Interviewer: A tryptophan stands out from a helix at this site, with arginines close by. The target is 2-isopropylmalate synthase from Actinomycetes: MRFRTTIELNGKTATGFEIPAETVEALGGGRRPAVNVTINDHTYRSTVATMGGRFMVPLSAENRQGSGVAAGDEVEVKVTLDTAPREVTVPGDLAAALDAAPEAKRFFESLSYSRKRWHVLNVEGAKKPETRRRRVADTVARLAEGVA

The starting design is a minibinder of 94 residues: MSEKEFVESVVESAKEFLRENGFRILSVEVGDYGAARLTVSTKNGEEVDVFVFPKDEDFVYVIIEKGGREYEMIIFQSMAKEALEMFLEEYVLN

A model of the two together, with the target as the first chain:
């Protein structure tokens, strides 16, 4: 699906663009579909947000830089439905600890995306190696007990 | 505003809105990485999780986990209060 739109500034720094309602309908992924967005040969993954009858797609500073656009620019946007499942990348140390604890691994794999992401961020947020090792061990122990 | 400050702002707005609508906040967890998790009890005793994950200085992901289903919204800083309240009203209050 291709359409022309203008990059909007929402507040001081947040940018995005409106996607036509007929384009959202044609995508077939509901009101808040996950999408792949292409602007000027730069492709990124995003989600359609709904606001007061408008369909908006965020455009981060990284993706503005990658696409070479700024607020106020009129651009052609290509949007396609992103059907890939949302998955959490599990860091190697947590993955190894889960592999060594089959019951914890099975429970972790049954968790929602949000709960998996929560555990991963908690481990990755540790700045010191000993803190990280402790968080990995604590996470696996709680998962083995069935605590999400 | 920093990513962490934005997440914290969203959490405070969510707490205020949910309390105003008769929901009980069972726990609030804020990780060192700046993500937050709210667990709330609905009027019917159902537990609902609201996750706030940083994306960058301008955006957060808010994810409501209710009844084994997830609902996600990307919230722009400039409209965070209005967008958050509409999202909570749609999926937590109902």
């Amino acid at each position: 699906m291709r359409f022309r739109t203008t990059i909007e500034l929402n507040g001081k720094t947040a940018t995005g663009f409106e996607i036509p309602a007929e384009t959202v309908e044609a995508l077939g992924g509901g009101r808040r579909p996950a999408v792949n967005v292409t602007i000027n040969d730069h492709t990124y993954r995003s989600t359609v947000a709904t606001m007061g009858g408008r369909f908006m797609v965020p455009l981060s500073a990284e993706n503005r830089q990658g696409s070479g656009v700024a607020a106020g620019d009129e651009v052609e946007v290509k949007v396609t439905l992103d059907t890939a499942p949302r998955e959490v990348t599990v860091p190697g140390d947590l993955a190894a600890a889960l592999d060594a604890a089959p019951e914890a691994k099975r429970f972790f794999e049954s968790l929602s995306y949000s709960r998996k992401r929560w555990h991963v961020l908690n481990v990755e947020g540790a700045k010191k190696p000993e803190t990280r090792r402790r968080r990995v061990a604590d996470t696996v122990a709680r998962l083995a007990e069935g605590v999400a | 505003m920093s990513e962490k400050e934005f997440v914290e702002s969203v959490v405070e707005s969510a707490k205020e809105f949910l309390r105003e609508n008769g929901f009980r906040i069972l726990s609030v967890e804020v990780g060192d990485y700046g993500a937050a998790r709210l667990t709330v009890s609905t009027k019917n005793g159902e537990e609902v999780d609201v996750f706030v994950f940083p994306k960058d200085e301008d955006f957060v992901y808010v994810i409501i986990e209710k009844g084994g289903r997830e609902y996600e919204m990307i919230i722009f800083q400039s409209m965070a209060k209005e967008a958050l309240e509409m999202f909570l009203e749609e999926y937590v209050l109902n």

What kind of evidence do we have?

Designer: Every complex is a computed model, and every binding outcome is predicted from those models, with nothing measured. Each design makes swaps in the parent, meaning the best binder so far, and is compared with it.

Interviewer: The first design has aspartate in place of Phe53 and glycine in place of Phe59. On neighbouring binder strands, Phe53 rests against the target's Ser114, Arg117, Trp118 and Leu121, and Phe59 against its Pro58 and Ser60. Is the predicted binding tighter or looser?

Designer: Looser, so the parent stays. The model no longer places the binder with confidence. Losing both rings probably removes important packing, though neither swap can be blamed alone.

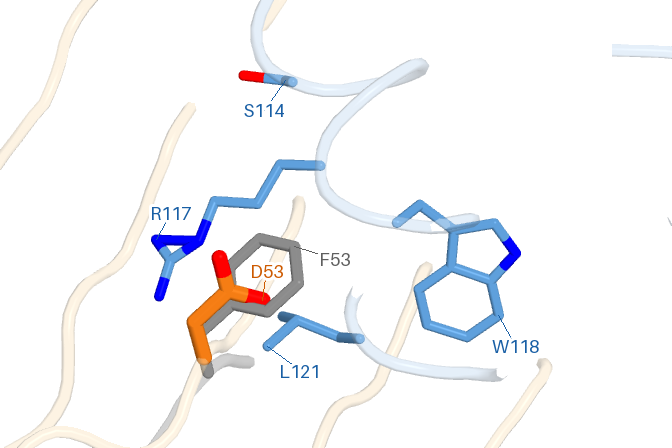
Aspartate in place of Phe53, with the old side chain gray, the new one orange, and target Ser114, Arg117, Trp118 and Leu121 blue. These views use one predicted model apiece and draw its polar contacts as dashes; the text counts only contacts that most of the models share.

Interviewer: On the fifth strand, take tryptophan in place of Glu72, which forms a salt bridge with target Arg86, and glutamine in place of Phe76, which touches target Asn10 and Pro58. Does affinity go up or down?

Designer: Neither direction, by prediction, and the parent stays. Trp72 lies against target Arg86 and Tyr113, while Gln76 only grazes the target. Binder Glu70 loses its salt bridge to Arg86, but the backbone of binder Ile74 gains a hydrogen bond to target Thr47. Gains and losses may cancel.

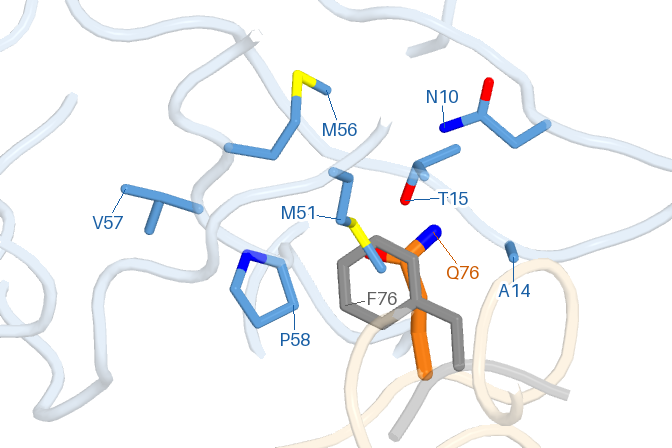
Glutamine in place of Phe76, with target residues including Asn10, Ala14, Thr15, Met51 and Pro58.

Interviewer: How does glutamate in place of Phe51 affect recognition? That third-strand ring sits against target Ser114, Arg115 and Trp118.

Designer: Predicted recognition suffers, and the swap is dropped. No reliable bound arrangement emerges. A nearby arginine might seem to invite an acid, but glutamate probably cannot replace a broad nonpolar face against the tryptophan.

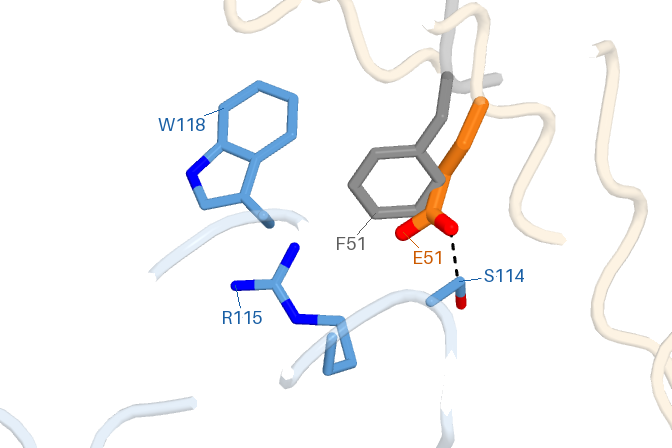
Glutamate in place of Phe51, with target Ser114, Arg115 and Trp118.

Interviewer: Ala83, on the binder's second helix, has no consistent target contact. With glutamate in its place, does the design gain or lose affinity?

Designer: It gains predicted affinity and becomes the parent. Glu83 lies against target Thr50 and Met51, hydrogen bonding to Thr50 and the backbone of Gly52. The longer side chain seems to reach polar partners that alanine cannot.

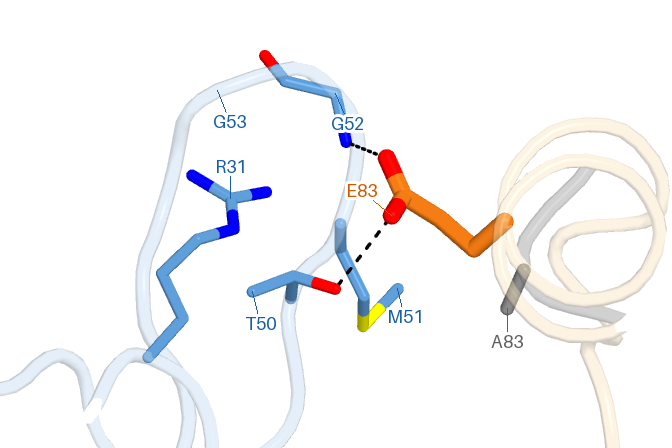
Glutamate in place of Ala83, with the old binder overlaid on the new pose near target Thr50, Met51 and Gly52.

Interviewer: Next come methionine in place of Tyr33 and leucine in place of Phe87. The loop tyrosine touches target Trp118, Leu121, Asn122 and Gly125, while the helical phenylalanine just brushes target Arg32. Would these help or hurt?

Designer: Neither, really, in the predictions, so neither is kept. Met33 retains those contacts except Gly125, and Leu87 has no lasting partner. A flexible nonpolar chain may cover this patch about as well as the ring.

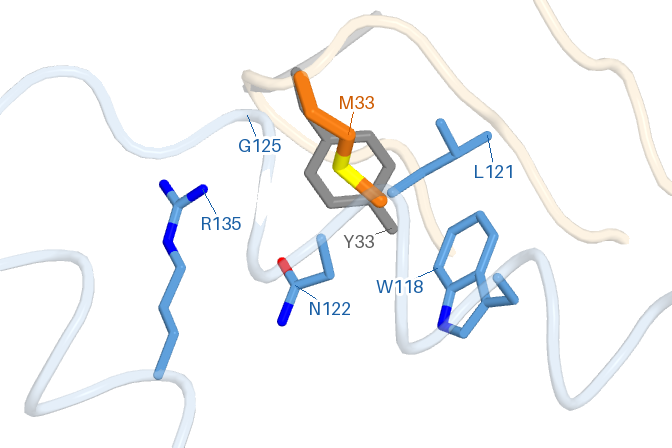
Methionine in place of Tyr33, with target Trp118, Leu121, Asn122, Gly125 and Arg135.

Interviewer: Will valine in place of Phe87, the residue brushing target Arg32, let the binder engage more strongly?

Designer: No, it is expected to bind about as strongly, and the parent stays. Valine also only skims Arg32. Such a marginal contact probably contributes little with either side chain.

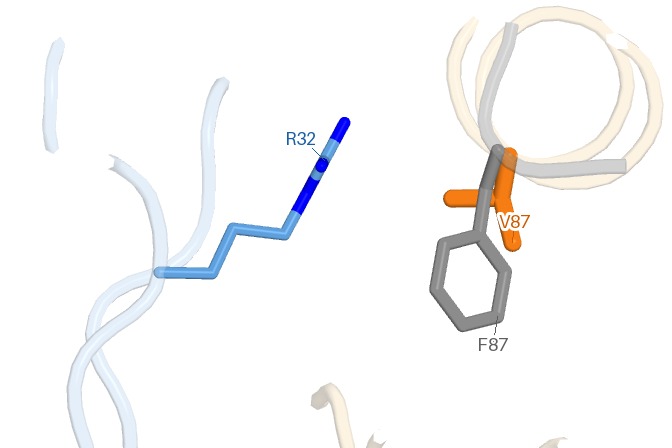
Valine in place of Phe87, with target Arg32.

Interviewer: Consider leucine in place of Ala36, a second-strand residue in faint contact with target Trp118. Is that a tighter or a looser binder?

Designer: Looser, as modelled, so alanine stays. Leucine still hardly reaches Trp118. Among other shifts, binder Tyr33 loses contact with target Asn122, and binder Phe53 with target Ser114. The added bulk may disturb how its neighbours sit, but its own contact doesn't explain the result.

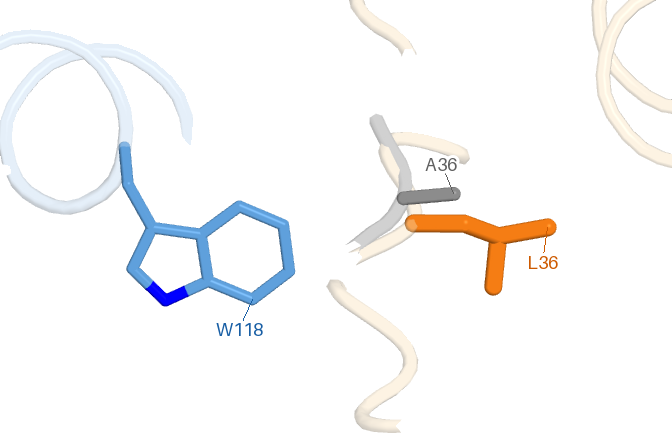
Leucine in place of Ala36, with target Trp118.

Interviewer: Binder Glu65, on the fourth strand, hydrogen bonds to target Ser112 and lies against target Arg115, forming a salt bridge. Does aspartate in its place push affinity up or down?

Designer: Up, by prediction, and this becomes the parent. Asp65 keeps the same interactions, while binder Tyr61 gains a hydrogen bond to target Thr47. A shorter acid may hold its partners with less flexibility to give up, though the contacts leave the cause uncertain.

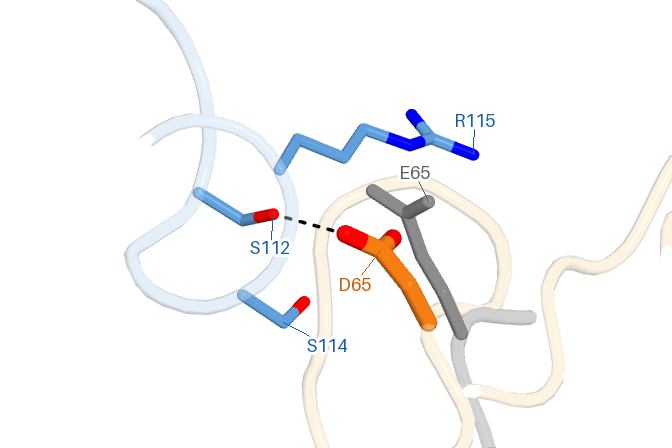
Aspartate in place of Glu65, with target Ser112, Ser114 and Arg115.

Interviewer: What happens to recognition with phenylalanine in place of Pro54 and alanine in place of Met73? Both sit on strands, the proline grazing target Arg117 and the methionine target Arg32.

Designer: Computed recognition improves, and both swaps carry forward. Phe54 has no stable target contact, and Ala73 scarcely meets Arg32. Elsewhere, binder Asp58 gains a hydrogen bond to the backbone of target Ala14, and binder Phe76 reaches target Ala49. The effect may be indirect, since proline fits poorly in many strands, but the swaps cannot be credited separately.

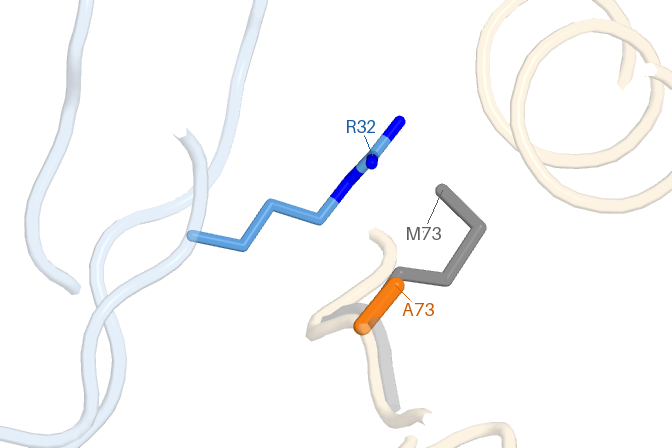
Alanine in place of Met73, with target Arg32.

Interviewer: Now take threonine in place of Asp65 and arginine in place of Glu90. The aspartate bonds with target Ser112 and Arg115, and the helical glutamate pairs with target Arg32. Help or hurt?

Designer: Hurt, the prediction says, so both acids stay. Thr65 hydrogen bonds to target Ser114 instead, and Arg90 finds no regular partner. The lost salt bridges are a plausible cause, perhaps with repulsion from Arg32, although each swap's share is unknown.

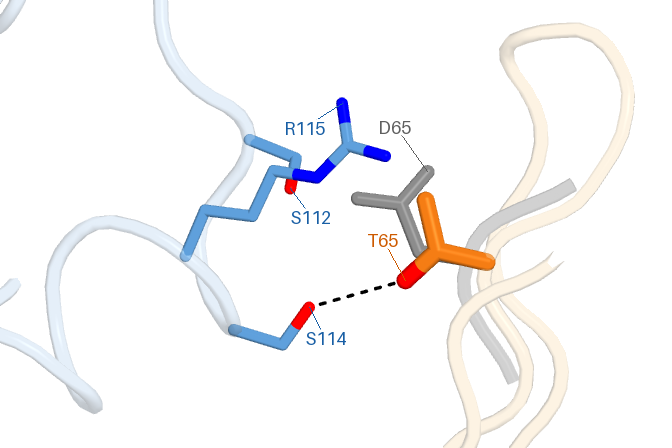
Threonine in place of Asp65, with target Ser112, Ser114 and Arg115.

Interviewer: Binder Tyr33 still meets target Trp118, Leu121, Asn122 and Gly125. Will tryptophan in its place engage the target more strongly?

Designer: No, about as strongly in the model, so tyrosine remains. Trp33 touches only Leu121 and Gly125. Together with the methionine design, this suggests a loop position that accepts various large side chains without rewarding extra size.

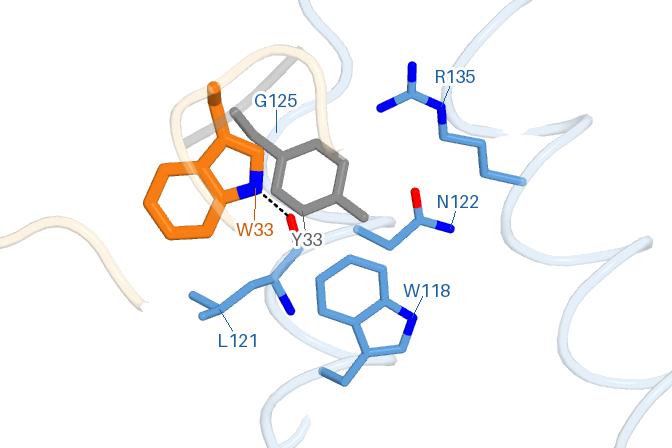
Tryptophan in place of Tyr33, with target Trp118, Leu121, Asn122, Gly125 and Arg135.

Interviewer: Lys55, on the binder's third strand, makes no persistent contact with the target. Is binding tighter or looser with glutamate in its place?

Designer: It is predicted to be tighter, making this the parent. Glu55 forms a salt bridge with target Arg117, and the other contacts hold. Reversing the charge likely turns an idle position into a complement for this positively charged helix.

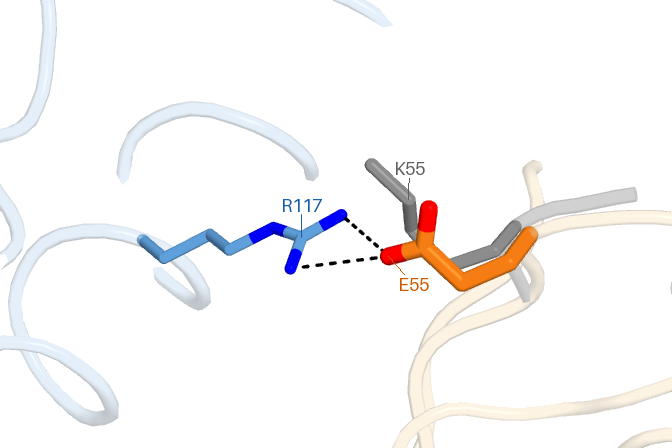
Glutamate in place of Lys55, with target Arg117.

Interviewer: Binder Arg37, on the second strand, touches target Trp118 and hydrogen bonds to the backbone of Ala148, but sits near the target's similarly charged Arg115 and Arg142. Does tyrosine in its place move affinity up or down?

Designer: Neither, it seems from the prediction, and arginine stays. Tyr37 rests against Trp118 and Arg115, hydrogen bonding to the latter. However, salt bridges disappear between binder Glu29 and target Arg142, and between binder Asp65 and target Arg115. That may offset any relief from repulsion.

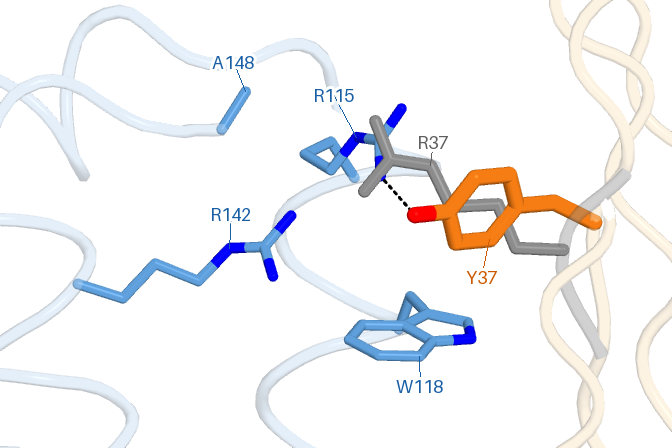
Tyrosine in place of Arg37, with target Arg115, Trp118, Arg142 and Ala148.

Interviewer: How does recognition respond to tryptophan in place of Phe76? In this parent, the ring nestles among target Ala14, Ala49, Met51, Met56 and Pro58.

Designer: Modelled recognition looks essentially the same, so the parent stands. Trp76 keeps Ala14, Met51 and Pro58 and adds target Thr15, but loses Ala49 and Met56. The larger ring appears simply to exchange some packing for other packing.

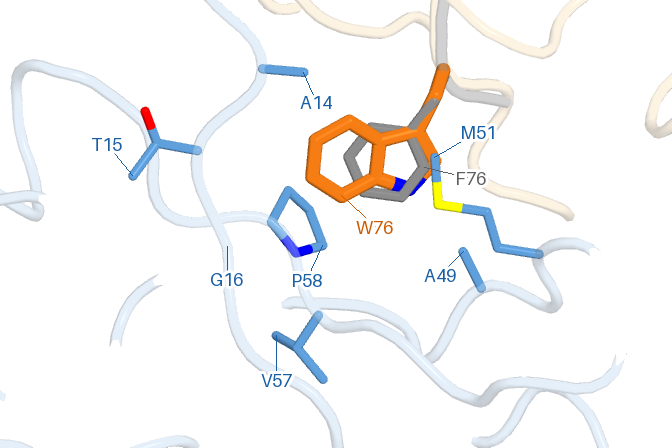
Tryptophan in place of Phe76, with target residues including Ala14, Thr15, Ala49, Met51 and Pro58.

Interviewer: Would glycine in place of Met79, a loop residue leaning on target Met51, help or hurt?

Designer: Neither, as computed, and it isn't kept. Gly79 loses that contact. It may be dispensable because binder Phe76 and Glu83 also cover Met51.

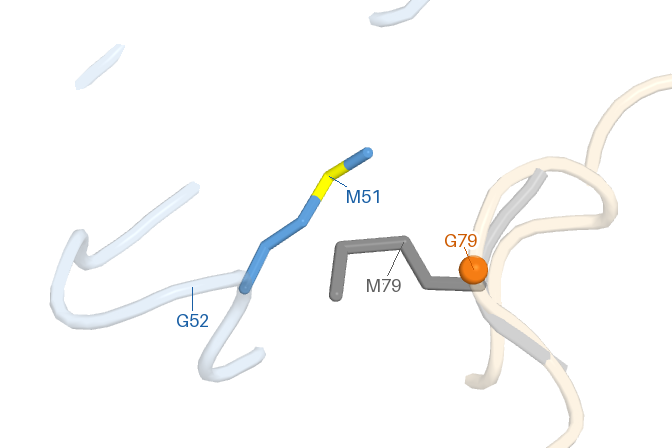
Glycine in place of Met79, with target Met51 and Gly52.

Interviewer: In another binder loop, Asp58 touches target Thr13 and hydrogen bonds to target Thr15. Will threonine in its place strengthen the interaction?

Designer: No, the expected strength is about equal, so aspartate stays. Thr58 lies against target Thr13 and Ala14 without the hydrogen bond. That bond may be worth little, since water can also satisfy such polar groups.

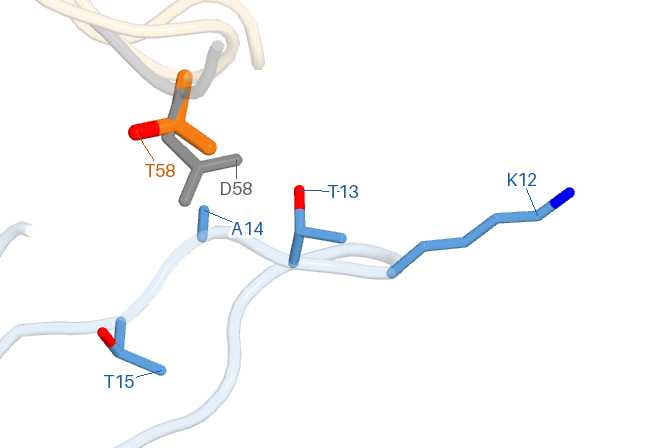
Threonine in place of Asp58, with target Lys12, Thr13, Ala14 and Thr15.

Interviewer: What about histidine in place of Tyr61? This fourth-strand tyrosine contacts target Thr47 and hydrogen bonds to target Arg86. Tighter or looser?

Designer: Neither. Predicted affinity matches the parent, which is retained. His61 hydrogen bonds to target Arg117 instead, apparently an even trade.

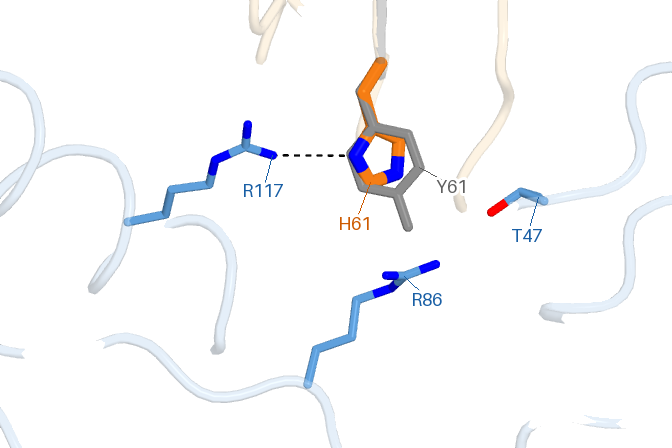
Histidine in place of Tyr61, with target Thr47, Arg86 and Arg117.

Interviewer: Which design comes out best overall?

Designer: The one with phenylalanine in place of Pro54, glutamate in place of Lys55, aspartate in place of Glu65, alanine in place of Met73 and glutamate in place of Ala83. Its predicted binding is far better than the start's, and its interface is modelled with confidence. The sequence is: MSEKEFVESVVESAKEFLRENGFRILSVEVGDYGAARLTVSTKNGEEVDVFVFFEDEDFVYVIIDKGGREYEAIIFQSMAKEELEMFLEEYVLN

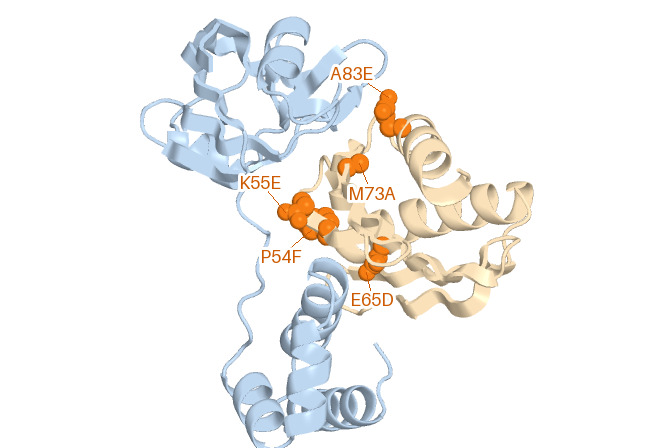
The whole final complex, with the target pale blue, the binder pale orange, and side chains that differ from the start as orange spheres.

Interviewer: So what does this target want from a binder?

Designer: The predictions favor a nonpolar strand surface bordered by acids. Binder Phe51 and Phe53 cover the target helix bearing Trp118, while binder Phe59, Ile74 and Phe76 gather around target Pro58. The evidence for needing a ring is clearest at position 51, since 53 and 59 change only together.

Around that surface, they favor binder Glu55 facing target Arg117, the short Asp65 facing target Ser112 and Arg115, and Glu83 reaching target Thr50 and Gly52. Keeping binder Glu90 opposite target Arg32 looks prudent, and binder Phe54 and Ala73 are favored as a pair. Binder positions 33, 37, 58, 61, 76, 79 and 87 tolerate the replacements described without a predicted gain.

The predictions argue against trading the central rings for acids or glycine, putting leucine's bulk at position 36, or removing the acids at 65 and 90 together.